# Mutating a minibinder against a sigma-70 region 4 protein

The binder covered a mostly helical surface of an RNA polymerase sigma-70 region 4 domain-containing protein, where leucines and methionines lay among charged and polar side chains. All structures and outcomes described here came from modelling and scoring the complexes, and none was measured.

Target sequence: MTYQEKMKWLGRYQAALSYQHMLEDEIEVLRSDAERVTTCMSGMPGRGGPNVDRLPRAVERIEKAQKKLAQQLDSCLETRMEVMHSIMALGDTAEQEVLRRRYVMGQSYTDIANAMGVVQRRVYQLHKAGVEKVELRS

Starting binder, 69 residues: SARARMIRRIFRTARRIPPDQREFEIMPAGDEFELSVFAAGSGGPLLSSRLDRAEAIEAQREAVRLERQ

Predicted starting complex, target first:
């Protein structure tokens, strides 16, 4: 695999986590919308027509999003473990720490430099060396 | 339960470690998983607990919440 392909593979946990957070936000919006539908129906009891179908549709959208989230939570758990497993196989502890902070904790290069007490150029050197050496494991 | 207590203790202990000095690890352990928390320089996990899959998903969500601090 090329250097860029390794970086993309290592980045799949943070990408999966971003999608998980988007699904969580979607569910929050759908629940808020369902609560508004319930309030509207309670204020107008006994009305027929299109509004009577809004609550079942709101519930269905929530359930569908919850199923997607459950699948994504499994995916995030598995990708975190796979990415960490490949990182932990590195022999150099400084390279290992940079990759863990970048690809598991989602830290910026600036944050990593501050946390490790090194200049940013050193973080880039460790990152490059670590990515070149990493053997991707699934 | 004793397992639920240990999981809560792991995260309570983790909150007392500076964020840049702690690490959470979730690893397969037979049919289940194992959660561990480490501090910089500890040489091994400070605390560990076995997790079923539902517990592992929730532990990962809590670990992410703390890692985003």

The binder met this surface with its second helix, two strands and a loop. Each trial mutated the best design so far, called the template.

## Trial 1: F33W/E67R

Binder F33, on the second strand, rested against target L77 and M81, while E67, on the second helix, formed a salt bridge with target R80 and touched target M105. Predicted affinity decreased sharply, and the variant could not be placed reliably. Arginine may have repelled target R80, although the larger tryptophan could also have interfered.

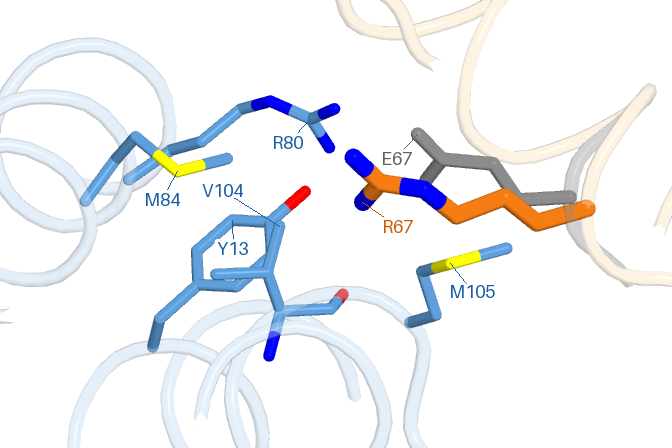
E67R overlaid on the earlier pose, with the old side chain gray, the new one orange and target residues, including R80 and M105, blue. In every panel, a dashed line is a polar contact in that particular model; the text counts only contacts that most of the models share.

## Trial 2: I57K/Q60N

On the second helix, I57 touched target L73, and Q60 hydrogen-bonded to target Y13 and the backbone of target L77. The pair underperformed badly in silico, yielding no trustworthy pose. A charged lysine beside a leucine was a plausible cause, though neither mutation was tested alone.

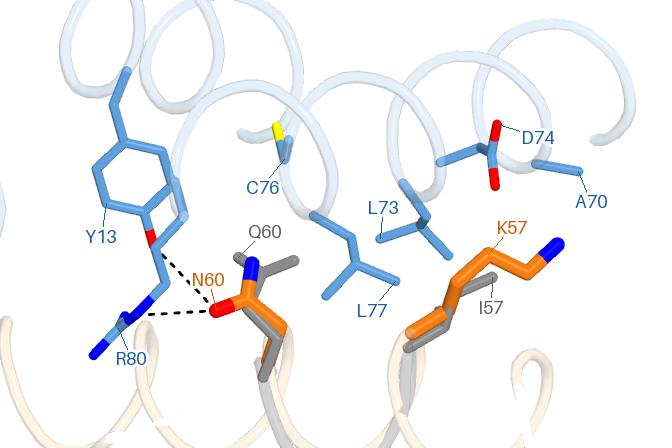
I57K and Q60N near target Y13, L73, D74 and L77.

## Trial 3: R12E/P19R

Neither R12, in the binder's first helix, nor P19, in the following loop, touched the target consistently. Predicted affinity increased greatly, and this variant became the template. E12 stayed out of the interface, R19 grazed target D111, and binder D20 gained contact with target A115. Replacing proline may have let the loop settle differently, but these small changes did not fully explain the gain.

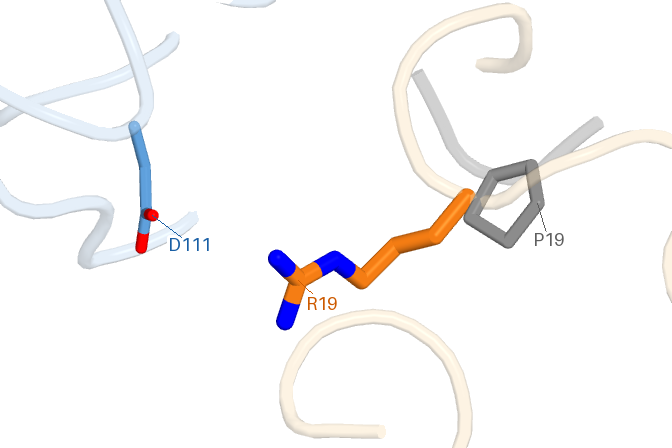
P19R beside target D111.

## Trial 4: E23V/A63V

E23, on the first strand, packed against target R100 and formed a salt bridge with it, while A63, on the second helix, brushed target R80. The variant outperformed the template in silico, and both mutations were kept. V23 still lay against target R100, V63 remained marginal, and binder E67 lost contact with target M105. The salt bridge was apparently dispensable, perhaps because valine suited the hydrocarbon portion of arginine.

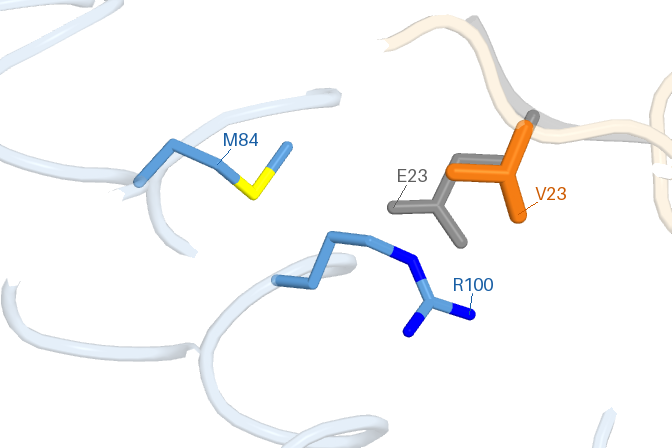
E23V with target M84 and R100.

## Trial 5: Q60L/R68Y

Q60 hydrogen-bonded to target Y13, and R68, near the end of the same helix, to target H21. A large decrease in predicted affinity followed, with no dependable binding arrangement. Leucine's side chain cannot hydrogen-bond and tyrosine lacks arginine's flexibility, so either polar contact may have been missed.

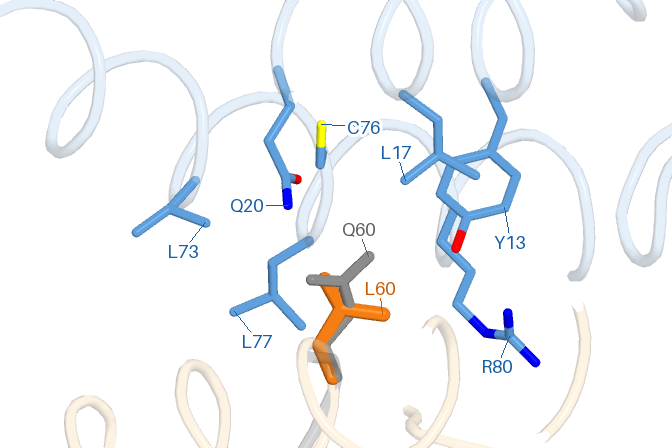
Q60L overlaid on the earlier pose, near target Y13, C76 and L77.

## Trial 6: R53G/R68E

On the second helix, R53 formed salt bridges with target D74 and E78, and R68 engaged target H21. In silico, the variant underperformed by a wide margin. The binder adopted another pose, in which neither new residue held a contact. One or both arginines probably helped position the helix.

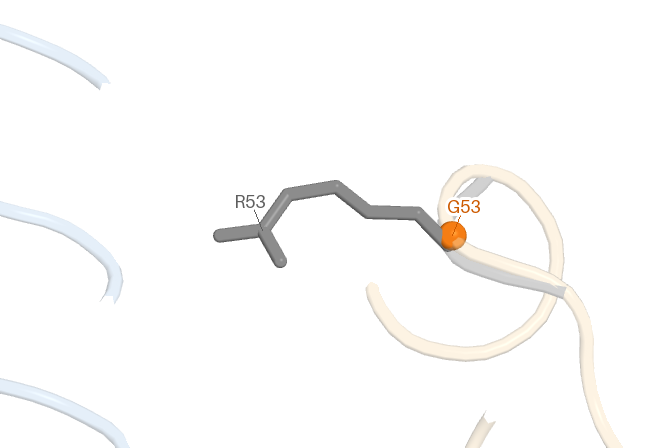
R53G with the old binder overlaid on the variant's pose and no target residues drawn.

## Trial 7: Q21N/Q60N/V64A

Loop residue Q21 had no stable partner, Q60 contacted target Y13 and L77, and V64, on the second helix, leaned on target L17. Predicted affinity increased, and all three mutations entered the template. N60 kept target L77 but gave up the hydrogen bond to target Y13, and A64 still met target L17. Binder I57 gained target D74, and E67 regained target M105. Smaller side chains may have let the helix sit closer, though the contributions could not be separated.

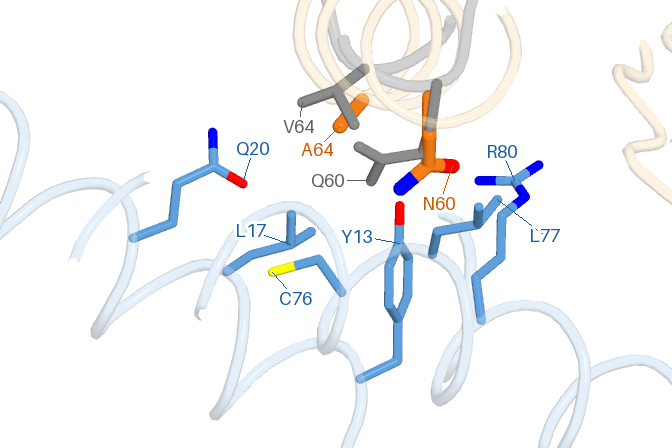
Q60N and V64A near target Y13, L17 and L77.

## Trial 8: A56L/A64P

These second-helix alanines faced target L77 and L17, respectively. The variant underperformed heavily in silico. Both replacements kept their partners, and binder R53 reached target L77. However, the template's salt bridge from D20 to target R101 disappeared, as did the backbone hydrogen bond from F24 to target R80 and the packing of I26 against target L77. Extra bulk or a proline-distorted helix may have displaced the strand and loop.

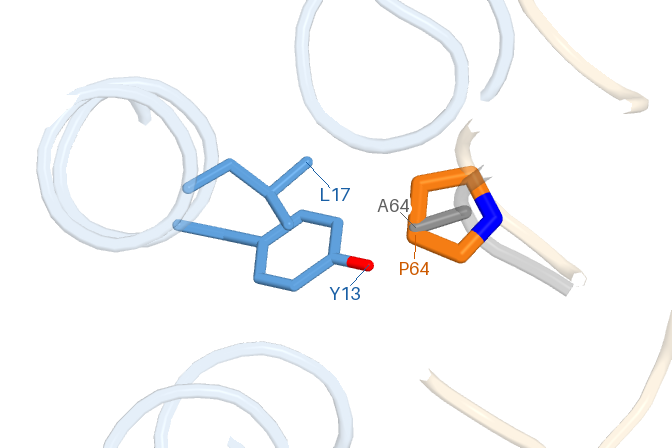
A64P beside target Y13 and L17.

## Trial 9: I57D/N60P

I57 lay against target L73 and D74, and N60 against target L77. Predicted affinity decreased steeply. The binder docked differently, with both new residues out of steady contact. Aspartate probably suited this nonpolar and acidic patch poorly, and proline may have disrupted the helix.

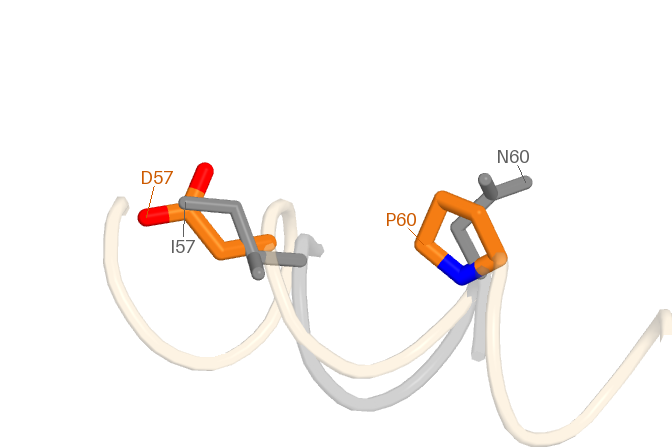
I57D and N60P with the old binder overlaid on the variant's pose and no target residues drawn.

## Trial 10: E67K/R68A

E67 paired with target R80, and R68 hydrogen-bonded to target H21. This combination underperformed the template in silico. K67 hydrogen-bonded to target Q14 instead, A68 had no lasting contact, and binder D20 lost its salt bridge and its packing against target A115. The new hydrogen bond apparently could not offset these losses.

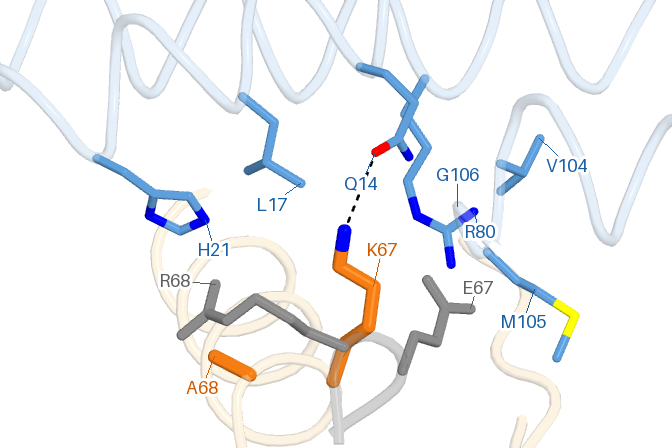
E67K and R68A with target Q14, H21, R80 and M105.

## Trial 11: V63A/A64V

V63 skimmed target R80 and A64 touched target L17; both mutations restored starting residues. Predicted affinity decreased. A63 made no regular contact, V64 still met target L17, and binder D20 lost its salt bridge. A preference for alanine at 64 would fit, but the local contacts offered little explanation.

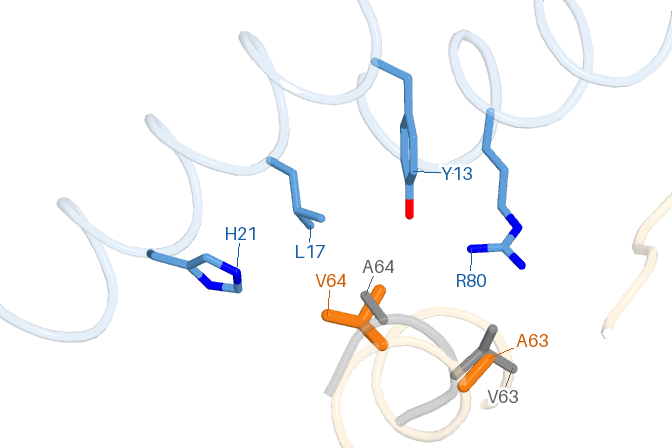
V63A and A64V near target L17 and R80.

## Trial 12: I26V/A64P

I26, on the first strand, contacted target L77, while A64 sat against target L17. The result was a large decrease in predicted affinity and no credible pose. Proline lacks the backbone amide hydrogen used in helical bonding, making it a likely cause here as in trial 8, though the shorter valine may have contributed.

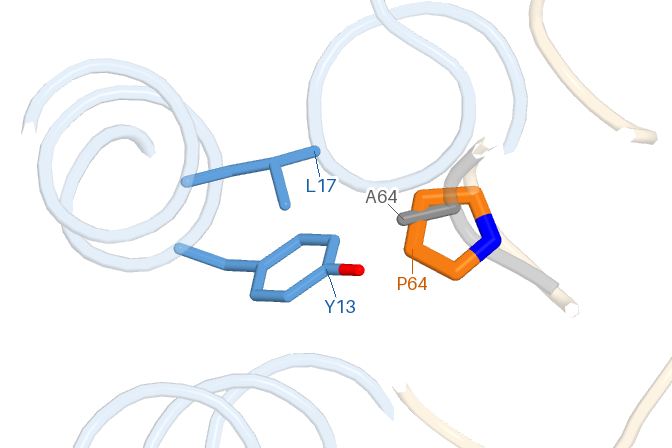
A64P with target Y13 and L17.

## Trial 13: R19I/I26M/A64M

In this template, R19 lightly touched target M105 and Q107, I26 met target L77, and A64 met target L17. The triple mutant underperformed in silico. I19 still grazed target M105, and M26 and M64 extended their reach to target M81 and Q20, respectively, but binder E67 lost target M105. Despite the added contacts, the long methionines may have fitted less neatly.

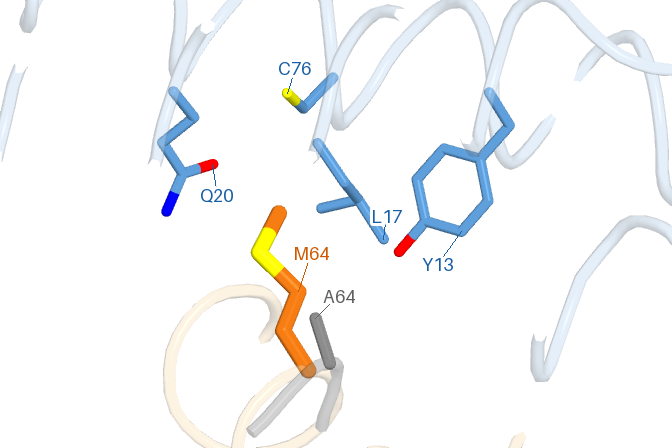
A64M near target Y13, L17, Q20 and C76.

## Trial 14: F24Y/E67D

Both residues engaged target R80, first-strand F24 through a backbone hydrogen bond and E67 through a salt bridge. Predicted affinity decreased. Y24 preserved the backbone bond and D67 still touched target M105, but the salt bridges from binder positions 67 and 20 were gone. Aspartate retained the charge yet was probably too short to reach target R80.

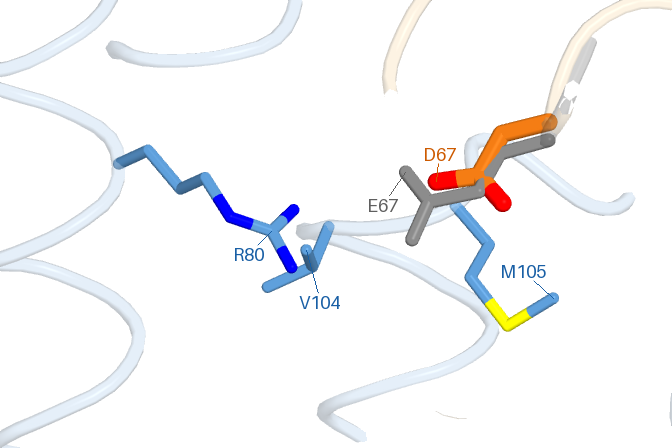
E67D beside target R80, V104 and M105.

## Trial 15: R61N/E67W

Second-helix R61 formed a salt bridge with target E24 and lay on target L73, while E67 paired with target R80. In silico, the variant underperformed severely. N61 hydrogen-bonded to target Q20, and W67 bonded to the backbone of target M105 while packing against target M105 and Q107. Binder D20 lost its salt bridge and its contact with target A115. Neutral contacts seemed poor substitutes for these charge pairs.

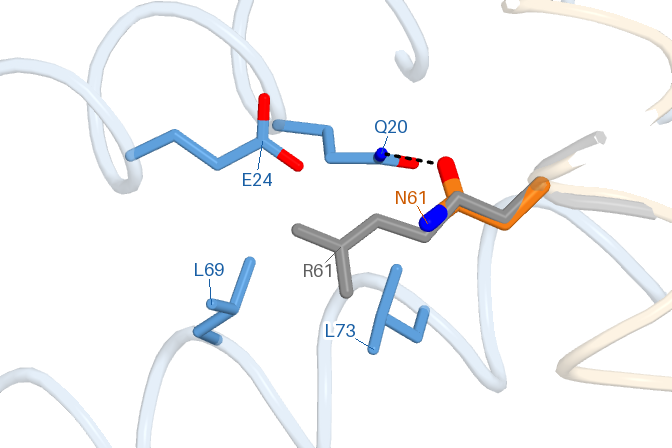
R61N near target Q20, E24, L69 and L73.

## Trial 16: R22W/A56Y

First-strand R22 made glancing contact with target R100 and M105, and A56 rested on target L77. Predicted affinity decreased greatly, and the binder's placement became uncertain. Together with trial 8, this suggested limited room at position 56, although each trial carried a second mutation.

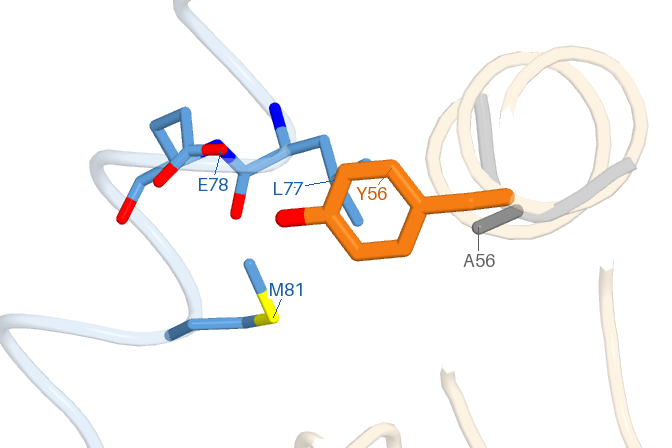
A56Y overlaid on the earlier pose, near target L77, E78 and M81.

## Trial 17: V23F/V63F

V23 packed against target R100, and V63 just reached target R80. The variant underperformed in silico. F23 retained its partner, whereas F63 had none. Binder D20 and E67 lost their salt bridges, and F33 lost target L77, suggesting that one or both new rings disturbed the wider fit.

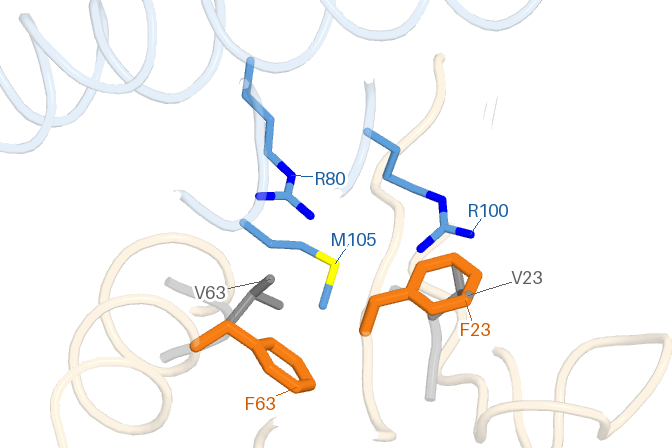
V23F and V63F with target R80, R100 and M105.

## Trial 18: I26K/M27L

On the first strand, I26 contacted target L77 and M27 contacted target M88. Predicted affinity decreased sharply. The binder shifted, leaving K26 just brushing target M81, L27 without a stable partner, and D20 detached from target R101 and A115. Placing a charge on the hydrophobic patch was probably costly, and leucine may have lacked methionine's reach.

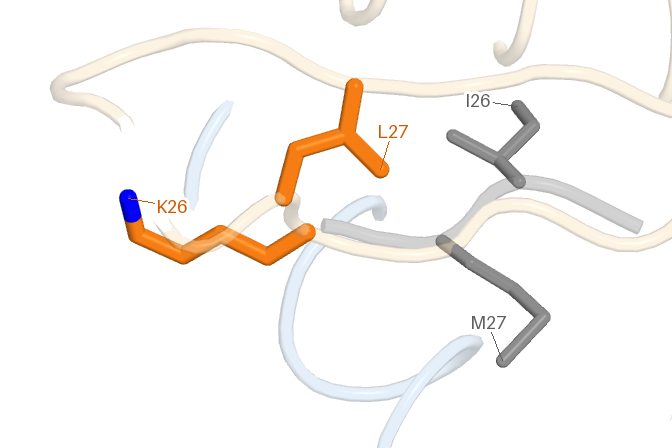
I26K and M27L with the old binder overlaid on the variant's pose and no target residues drawn.

## The best design and what this target favors

The best design came from trial 7. It carried R12E/P19R/Q21N/E23V/Q60N/A63V/V64A and far outperformed the starting binder in silico.

Final sequence: SARARMIRRIFETARRIPRDNRVFEIMPAGDEFELSVFAAGSGGPLLSSRLDRAEAIEANREVARLERQ

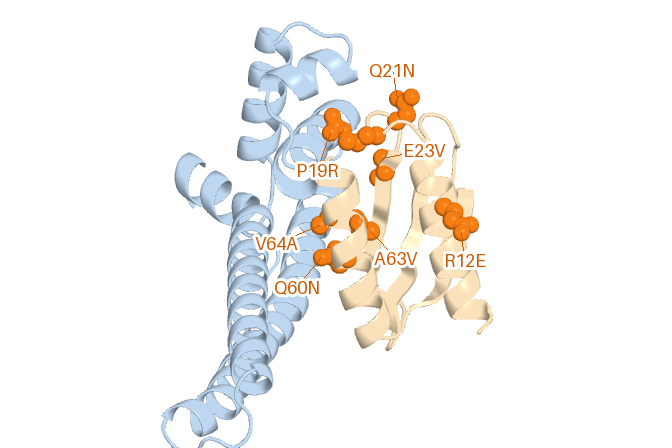
The whole final complex, with the target pale blue, the binder pale orange and side chains that differ from the start as orange spheres.

Because mutations always came in groups, preferences at single positions remain inferences. The predictions favored a hydrophobic centre, with binder I26, M27, P28 and F33 covering target L77, M81 and M88, and I57 against target L73. Along the second helix they favored compact side chains: alanine at 56 and 64, and polar asparagine at 60. Valine suited positions 23 and 63.

Around that centre, they favored complementary charges with enough reach: binder R53 to target D74 and E78, R61 to target E24, and E67 to target R80. Hydrogen bonds from R68 to target H21 and from the F24 backbone to target R80 added to these. The salt bridge from binder D20 to target R101 often vanished in variants with lower predicted affinity, even when the mutations lay far away.

The predictions argued against proline within the second helix, bulky residues at 56, 63 or 64, charges at 26 or 57, and trading the salt bridges at 53, 61 or 67 for other contacts.